The starting design is an antibody Fv of 230 residues, modelled against a MoaD/ThiS family protein from Bacillales. Its heavy chain lies across the target's strands, and its light chain covers a neighbouring loop.

Target sequence: MVIKVFATFRQIVKGKQVSVEFKDGQTIGQLLQSLIEQFPAFQNELFDEENQLHQHVHVFINGKNIIHGQGLDTILSETDEVALIPPVGGG

Starting design: VH: QVQLVQSGAEVKKPGASVKVSCKASGYTFGTDEIHWVRQAPGQGLEWMGWILPEFGMTNYAQKVQGRVTMTADTSTSTAYMDLRSLRSDDTAVYYCARDSFLISLDVWGQGTTVTVSS VL: DIVMTQTPLSLSVTPGQPASISCKSSQSLVDPNGFTYLYWYLQKPGQPPQLLIYEVSNRFSGVPDRFSGSGSGTDFTLKISRVEAEDVGIYYCMQDLLDTATFGQGTKVEIK

Predicted starting complex, target first:
Amino acid sequence: MVIKVFATFRQIVKGKQVSVEFKDGQTIGQLLQSLIEQFPAFQNELFDEENQLHQHVHVFINGKNIIHGQGLDTILSETDEVALIPPVGGG
Amino acid sequence: QVQLVQSGAEVKKPGASVKVSCKASGYTFGTDEIHWVRQAPGQGLEWMGWILPEFGMTNYAQKVQGRVTMTADTSTSTAYMDLRSLRSDDTAVYYCARDSFLISLDVWGQGTTVTVSS
Amino acid sequence: DIVMTQTPLSLSVTPGQPASISCKSSQSLVDPNGFTYLYWYLQKPGQPPQLLIYEVSNRFSGVPDRFSGSGSGTDFTLKISRVEAEDVGIYYCMQDLLDTATFGQGTKVEIK
Repeated sequence: MVIKVFATFRQIVKGKQVSVEFKDGQTIGQLLQSLIEQFPAFQNELFDEENQLHQHVHVFINGKNIIHGQGLDTILSETDEVALIPPVGGG
Repeated sequence: QVQLVQSGAEVKKPGASVKVSCKASGYTFGTDEIHWVRQAPGQGLEWMGWILPEFGMTNYAQKVQGRVTMTADTSTSTAYMDLRSLRSDDTAVYYCARDSFLISLDVWGQGTTVTVSS
Repeated sequence: DIVMTQTPLSLSVTPGQPASISCKSSQSLVDPNGFTYLYWYLQKPGQPPQLLIYEVSNRFSGVPDRFSGSGSGTDFTLKISRVEAEDVGIYYCMQDLLDTATFGQGTKVEIK
């Protein structure tokens, strides 16, 4: 599965997108763990010390923010479009 | 169908400003970058910058840095490009284009002609 | 800034004959994950640009199979196997590897 990344996340992957190991029926939370295995810098960029998603990190599936649905438990399909957007401003 | 529809032609004097609008339809506006590209008469395409509409994040070409402001209004699905301190060499057709997932600039507006003359 | 250099800048082709356009970048367009950020656009007379090829060699939806892209690193080629009258216009390569994008100078394709 390909994840589109924005702004300062592009500096971590050195590009605009990254291919991550994915199995149909996995959650977005599981996909992000696979991303962290490939790029360890994402651990602290995505998750706080309590291992919860930072409040101002935005994760979109098909243009919709996961906070308006099932959060990290949202189940993905192979055709879903995933985007990661870092905090804007002091957030 | 995905569409980008731009505002009409403008005639300006040197030193003025112009603001071009780009209204999107047929997709969820916000998380795809909107790029602005201009083309002077008889010349090639010149990239000016992009905006990520949901968050107002921007990046501008060095040549126009300091004179351009790109904004977006997600409630109206409209992106804007404001170019200040106009010069005669800013005479061009200005395009907006959507950077879609994995494909880049797949949908373009019809273009807006801006003429800067004394 | 990544400079994109196209050759030739103008091309006159007999209908049904092949055409080939070269695009060279001042640095590699390949990211560490193997993606190559090279694209081809056609601007027909009086029209906005339209996408032909994305990521070097993938034809965009609705683009005829007589168009093909190839290349790697810094050297890329667009080929038209049999030029038709509707293929007239200006062809641009474009890169967007970093947070900026740049276009080549354009190649005008005309029919003899």

Binder residues carry the prefix H: or L: for the heavy or light chain, target residues have no prefix, and numbering is sequential along each chain. CDR-H1 and CDR-H2 cover a hydrophobic patch formed by Phe6, Phe60, Ile85 and Val88, while CDR-H3 sits over Val2, Lys4 and Glu81. CDR-L1 follows the stretch from Lys14 to Ser19, and acidic residues on the binder pair with Lys4, Arg10 and Lys16. All structures and binding outcomes here are computed, and none has been measured.

Each mutant is compared with its parent, the best design up to that point. The first changes L:Leu97 to Lys in CDR-L3, where the leucine only grazes Lys16. Computed binding goes up, and the edit is kept. The lysine makes no lasting contact with the target, so the contacts do not explain the gain.

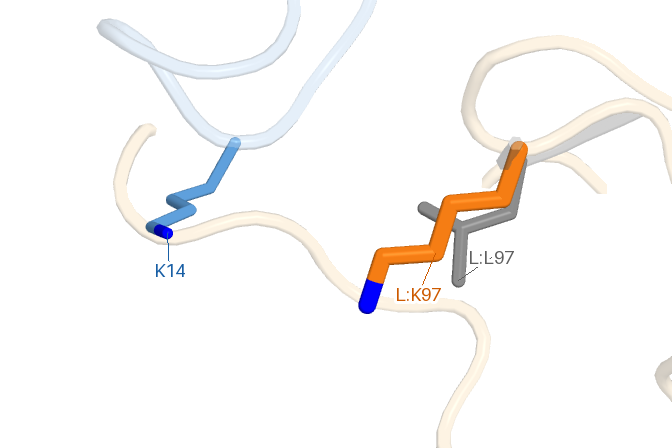
L:Leu97 to Lys near Lys14, with the old side chain in gray, the new one in orange and the target in blue. These views use one predicted model apiece and draw its polar contacts as dashes; the text counts only contacts that most of the models share.

The next mutant combines H:Thr31 to Ile, L:Tyr37 to Phe and L:Asp99 to Asn. The threonine rests on Phe60, the tyrosine touches Lys16 and hydrogen-bonds to its backbone, and the aspartate forms a salt bridge with Arg10. Together the edits raise computed binding, and all three pass into the parent. H:Ile31 reaches Ile85 as well as Phe60, and L:Phe37 lies along Gly15, Lys16 and Gln17 without the hydrogen bond. L:Asn99 hydrogen-bonds to Arg10 and the backbone of Ala7. Fuller cover of the hydrophobic patch may help, but this mutant cannot assign the credit.

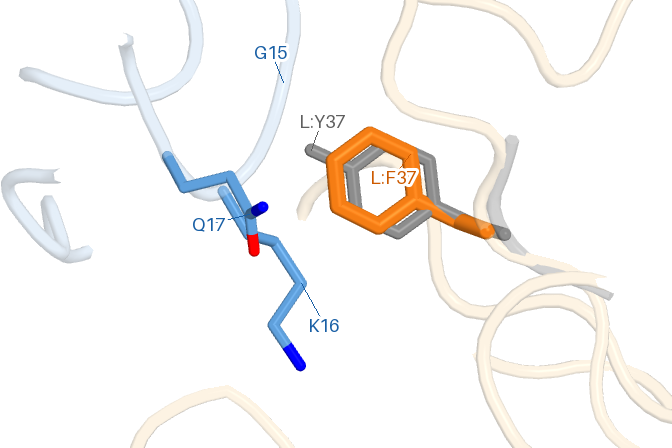
L:Tyr37 to Phe beside Gly15, Lys16 and Gln17.

In CDR-H3, H:Leu102 to Tyr replaces a side chain that leans on Val2 and Gln17. Computed binding holds about level, and the parent stays. The tyrosine meets Glu81 instead, which may be a roughly even trade.

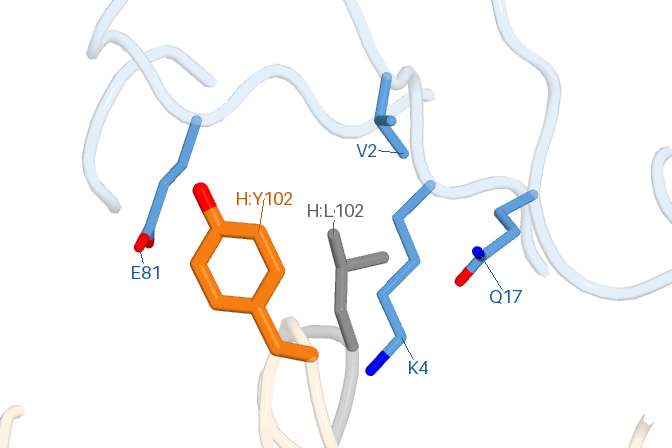
H:Leu102 to Tyr with Val2, Lys4, Gln17 and Glu81.

H:Phe55 to Ile alters CDR-H2, where the ring nestles among His58, Phe60, Ile85 and Val88. Computed binding goes down, so the phenylalanine is retained. Isoleucine keeps the other partners but loses Phe60, which H:Glu54 now touches. The smaller, branched side chain probably cannot span the patch as the ring does.

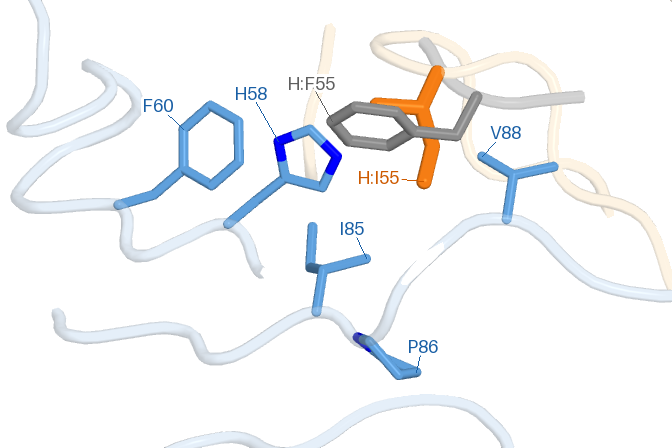
H:Phe55 to Ile among His58, Phe60, Ile85 and Val88.

H:Phe101 to Glu puts an acid in place of the CDR-H3 ring that lies against Lys4 and Glu81. The result is a steep drop in computed binding, and the edit is discarded. The binder shifts, the glutamate ends up against Lys16, and Lys4 loses its salt bridge with H:Asp99 and its hydrogen bond with H:Ser100. Likely causes are the missing ring surface and a negative charge introduced near Glu81.

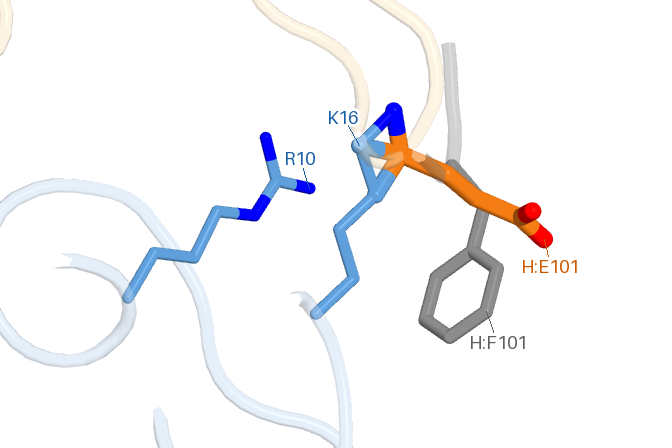
H:Phe101 to Glu with Arg10 and Lys16, the old binder overlaid on the new pose.

In CDR-L3, L:Leu98 to Tyr enlarges a residue in contact with Arg10, Lys14 and Gly15. Computed binding hardly moves, and the leucine stays. The tyrosine only brushes Lys16, while several heavy-chain contacts rearrange. The leucine's contacts therefore seem to count for little, or to be easily offset.

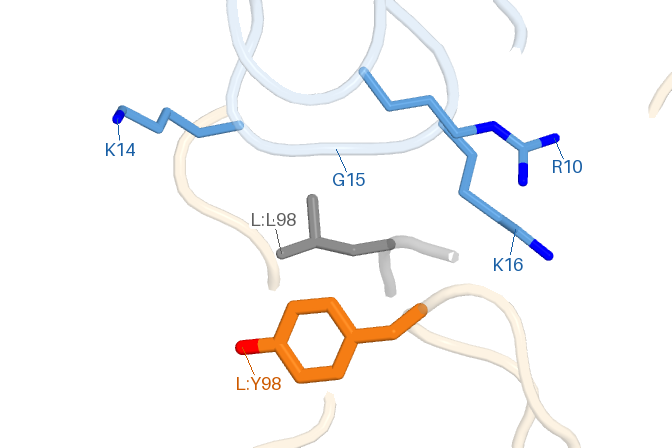
L:Leu98 to Tyr near Arg10, Lys14, Gly15 and Lys16.

H:Leu102 to Arg brings a positive charge to the position that touches Val2 and Gln17. This leaves computed binding about where it was, and the parent is unchanged. The arginine makes only glancing contact with Val2, which suggests that close hydrophobic contact here is dispensable.

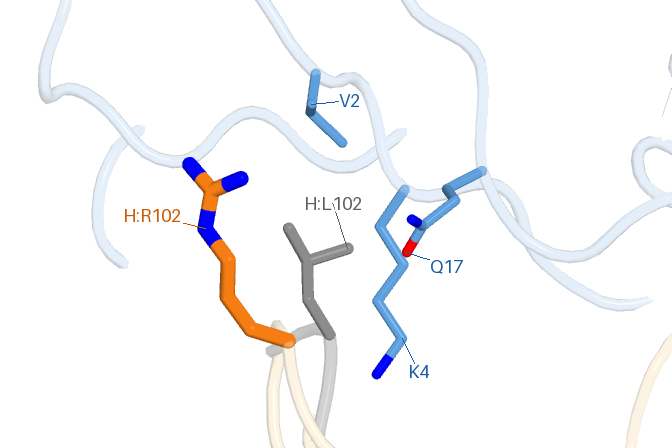
H:Leu102 to Arg with Val2, Lys4 and Gln17.

H:Ile31 to Tyr places a ring in CDR-H1, where the isoleucine sits against Phe60 and Ile85. Computed binding falls sharply, and the parent keeps its isoleucine. The tyrosine touches Phe60 alone. Elsewhere, H:Leu52 parts from Ile85, H:Phe55 parts from Val88, and the salt bridge between H:Asp99 and Lys4 breaks. The ring is probably too bulky for this spot and lifts the neighbouring loops.

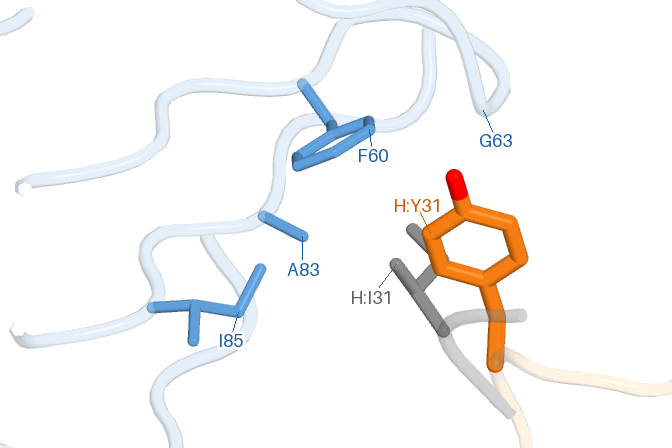
H:Ile31 to Tyr facing Phe60, Gly63, Ala83 and Ile85.

Another mutant joins H:Ile31 to Thr, L:Pro32 to Glu and L:Asn99 to Asp. In the parent, the isoleucine covers Phe60 and Ile85, the proline touches Lys14, and the asparagine bonds to Ala7 and Arg10. Computed binding goes down, and none of the edits is kept. The threonine loses Ile85, the glutamate touches Lys14 without forming a salt bridge, and the aspartate pairs with Arg10 but gives up Ala7. Two of these edits restore starting residues, so the result fits a benefit from H:Ile31 or L:Asn99, although losing the proline could also matter.

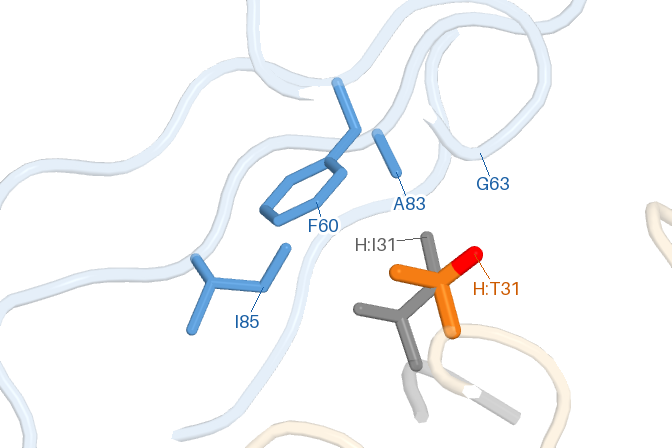
H:Ile31 to Thr with Phe60, Gly63, Ala83 and Ile85.

L:Leu98 to Val shortens the side chain lying against Arg10, Lys14 and Gly15. There is no clear change in computed binding, and the parent stands. Valine reaches only Arg10, again suggesting that contact from here to Lys14 and Gly15 adds little.

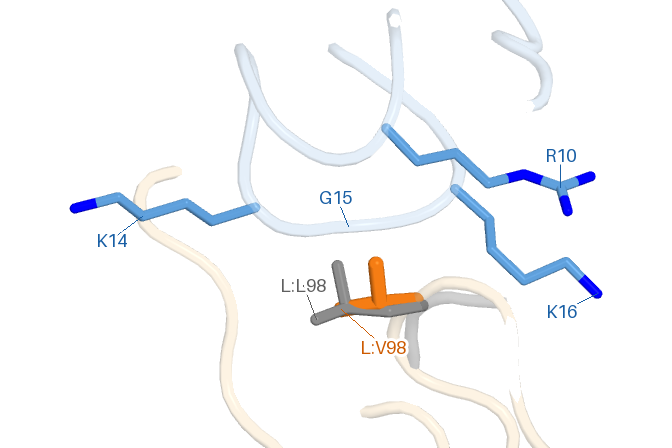
L:Leu98 to Val beside Arg10, Lys14, Gly15 and Lys16.

L:Lys97 to Arg exchanges one base for another at a residue whose backbone, in the current parent, hydrogen-bonds to the backbone of Lys16. Computed binding stays much the same, so the lysine remains. The arginine just skims Lys16. Neither side chain grips the target, which may be why they are interchangeable.

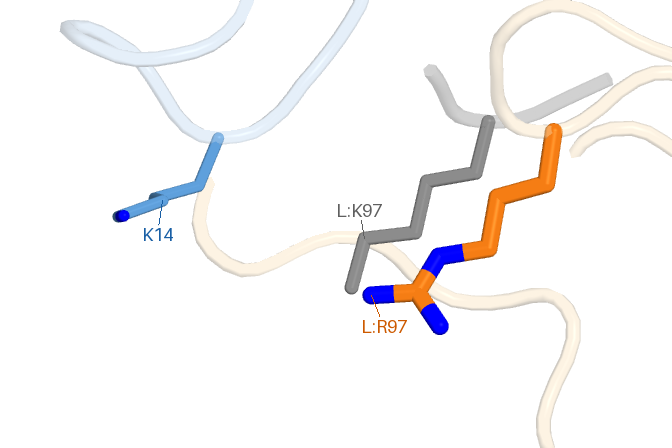
L:Lys97 to Arg near Lys14.

H:Asp99 to Glu, H:Leu102 to His and L:Asn33 to Val are made together. The aspartate pairs with Lys4 and Lys16, the leucine touches Val2 and Gln17, and the asparagine lies on Val18 and Ser19, bonding to the latter's backbone. Computed binding comes out about even, and the set is not adopted. Glutamate preserves the salt bridges, histidine hydrogen-bonds to Glu81, and valine stays on Val18 and Ser19 without the hydrogen bond. Keeping the negative charge plausibly cushions the change, though opposing effects could be cancelling.

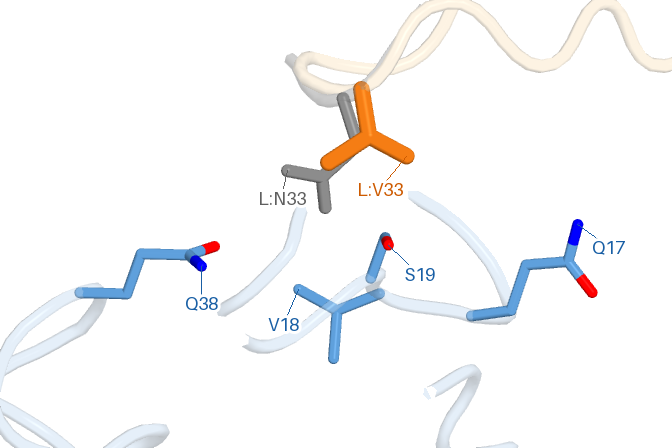
L:Asn33 to Val with Gln17, Val18, Ser19 and Gln38.

Within CDR-H2, one mutant carries H:Leu52 to Trp, H:Phe55 to Tyr and H:Met57 to Trp. The leucine contacts Phe6 and Ile85, the phenylalanine spans His58, Phe60, Ile85 and Val88, and the methionine meets Ala7 and Val88. Computed binding goes far down, and the loop is left as it was. Both tryptophans keep the old partners, while the tyrosine gains a hydrogen bond to His58 and loses Phe60. H:Ile31 also comes off Ile85, and H:Glu33 off Phe6. The combined bulk may crowd the patch, but no single edit can be blamed.

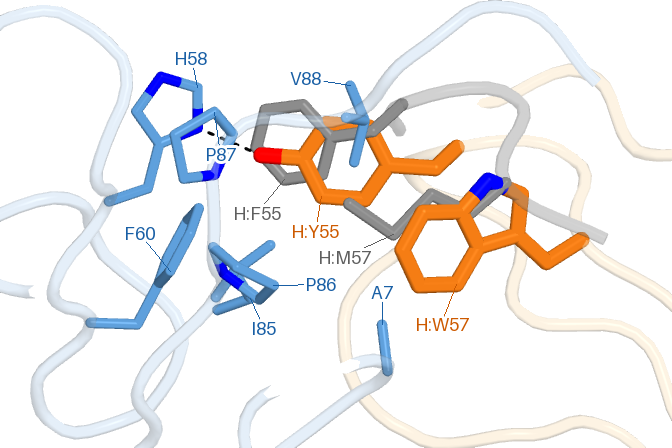
H:Phe55 to Tyr and H:Met57 to Trp around Ala7, His58, Phe60, Ile85 and Val88.

L:Phe37 to Tyr returns the hydroxyl to the CDR-L1 ring that lies along Gly15, Lys16 and Gln17. Computed binding rises, and this mutant becomes the parent. The tyrosine still rests on Gly15 and Lys16, and it hydrogen-bonds to the backbone of Lys16 and Gln17, the likely source of the gain. This also suggests that the earlier mutant that introduced L:Phe37 owed its advantage to H:Ile31, L:Asn99 or both.

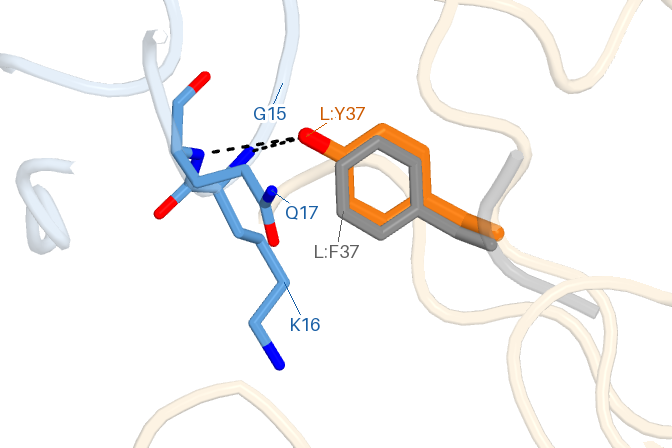
L:Phe37 to Tyr beside Gly15, Lys16 and Gln17.

On this parent, H:Leu102 to Tyr comes up again, with the leucine still against Val2 and Gln17. Computed binding is essentially unchanged, and the edit is left out. As before, the ring turns to Glu81, apparently with no net benefit.

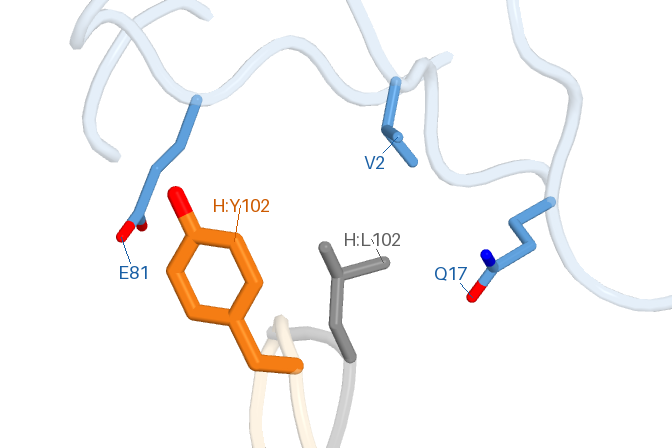
H:Leu102 to Tyr with Val2, Gln17 and Glu81.

H:Phe55 to Leu, H:Asp99 to Arg and H:Phe101 to His make up the next mutant. H:Phe55 covers His58, Phe60, Ile85 and Val88, H:Asp99 pairs with Lys4 and Lys16, and H:Phe101 rests on Lys4 and Glu81. A large fall in computed binding follows, and the parent is retained. Leucine holds only His58 and Ile85, and histidine leaves Glu81 to bond with Gln17. Arginine loses the salt bridges and sits close to the positive charges of Arg10 and Lys16. Repulsion and thinner hydrophobic cover probably both contribute, although their shares cannot be separated.

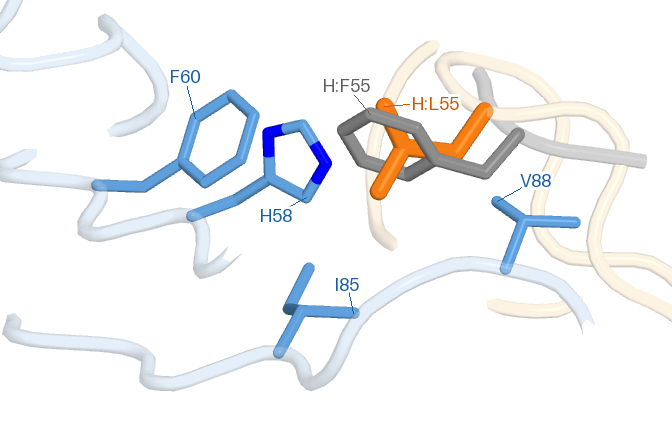
H:Phe55 to Leu among His58, Phe60, Ile85 and Val88.

H:Phe101 to Glu is repeated on the current parent, again replacing the ring against Lys4 and Glu81. Computed binding drops heavily, and the phenylalanine stays. This time the binder cannot be placed reliably, so there are no new contacts to interpret. The result agrees with the idea that an acid suits this site poorly.

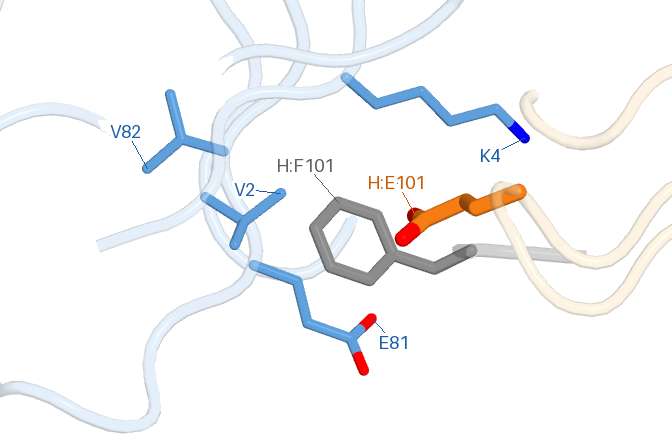
H:Phe101 to Glu with Val2, Lys4, Glu81 and Val82, the mutant overlaid on the parent's pose.

H:Glu33 to Lys and H:Leu52 to Lys are combined with L:Leu98 to Ile. H:Glu33 touches Phe6 and forms a salt bridge with Arg10, H:Leu52 lies on Phe6 and Ile85, and L:Leu98 meets Arg10, Lys14 and Gly15. Computed binding goes down by a wide margin, and the edits are dropped. The modelled pose is too uncertain to give contacts. Reversing the charge beside Arg10 and putting a lysine on the hydrophobic patch are plausible causes, but neither is tested alone.

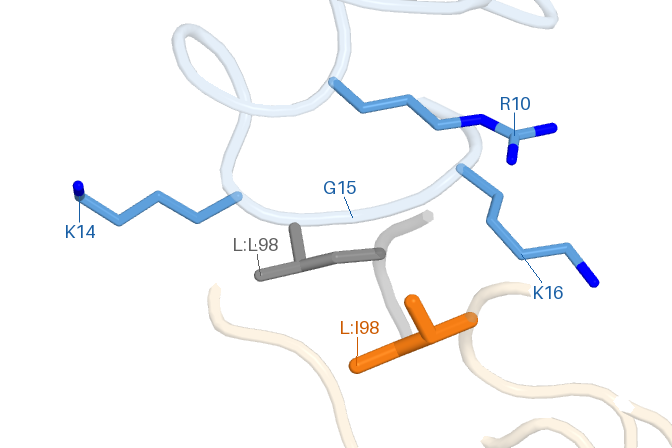
L:Leu98 to Ile near Arg10, Lys14, Gly15 and Lys16.

The best design overall is the parent produced by L:Phe37 to Tyr. It differs from the start by H:Thr31 to Ile, L:Leu97 to Lys and L:Asp99 to Asn. Its computed binding is far above that of the start, and its interface is predicted with confidence.

Final design: VH: QVQLVQSGAEVKKPGASVKVSCKASGYTFGIDEIHWVRQAPGQGLEWMGWILPEFGMTNYAQKVQGRVTMTADTSTSTAYMDLRSLRSDDTAVYYCARDSFLISLDVWGQGTTVTVSS VL: DIVMTQTPLSLSVTPGQPASISCKSSQSLVDPNGFTYLYWYLQKPGQPPQLLIYEVSNRFSGVPDRFSGSGSGTDFTLKISRVEAEDVGIYYCMQDKLNTATFGQGTKVEIK

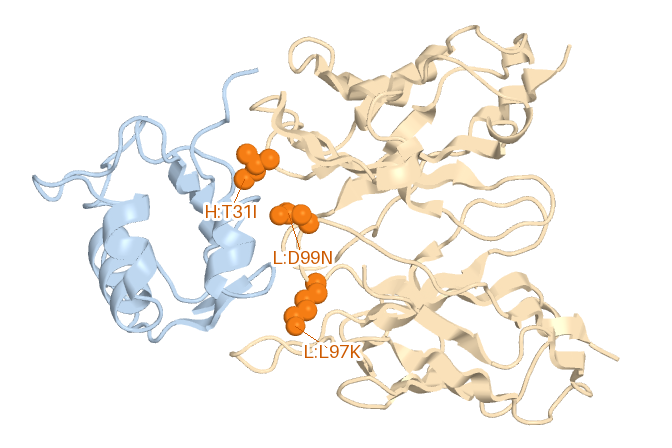
The final complex, with the target in pale blue, the binder in pale orange and the side chains that differ from the start as orange spheres.

Against this target, the predictions favor closely fitted hydrophobic cover of Phe6, Phe60, Ile85 and Val88, supplied by the ring of H:Phe55 and the medium-sized H:Ile31, H:Leu52 and H:Met57. They also favor the ring of H:Phe101 against Lys4 and Glu81, and the hydroxyl of L:Tyr37 within reach of the backbone of Lys16 and Gln17. The preferred designs face Arg10, Lys4 and Lys16 with the acids H:Glu33, H:Asp99 and L:Asp96, and use the neutral L:Asn99 to link Ala7 and Arg10, although no single edit isolates these. Lysine or arginine is preferred to the starting L:Leu97, for no evident structural reason, while H:Leu102 and L:Leu98 accept varied replacements without gain. The predictions argue against extra bulk in CDR-H1 and CDR-H2, a smaller aliphatic residue in place of H:Phe55, an acid in place of H:Phe101 and, on the evidence of combined edits, positive charge on the hydrophobic patch or in place of the heavy-chain acids.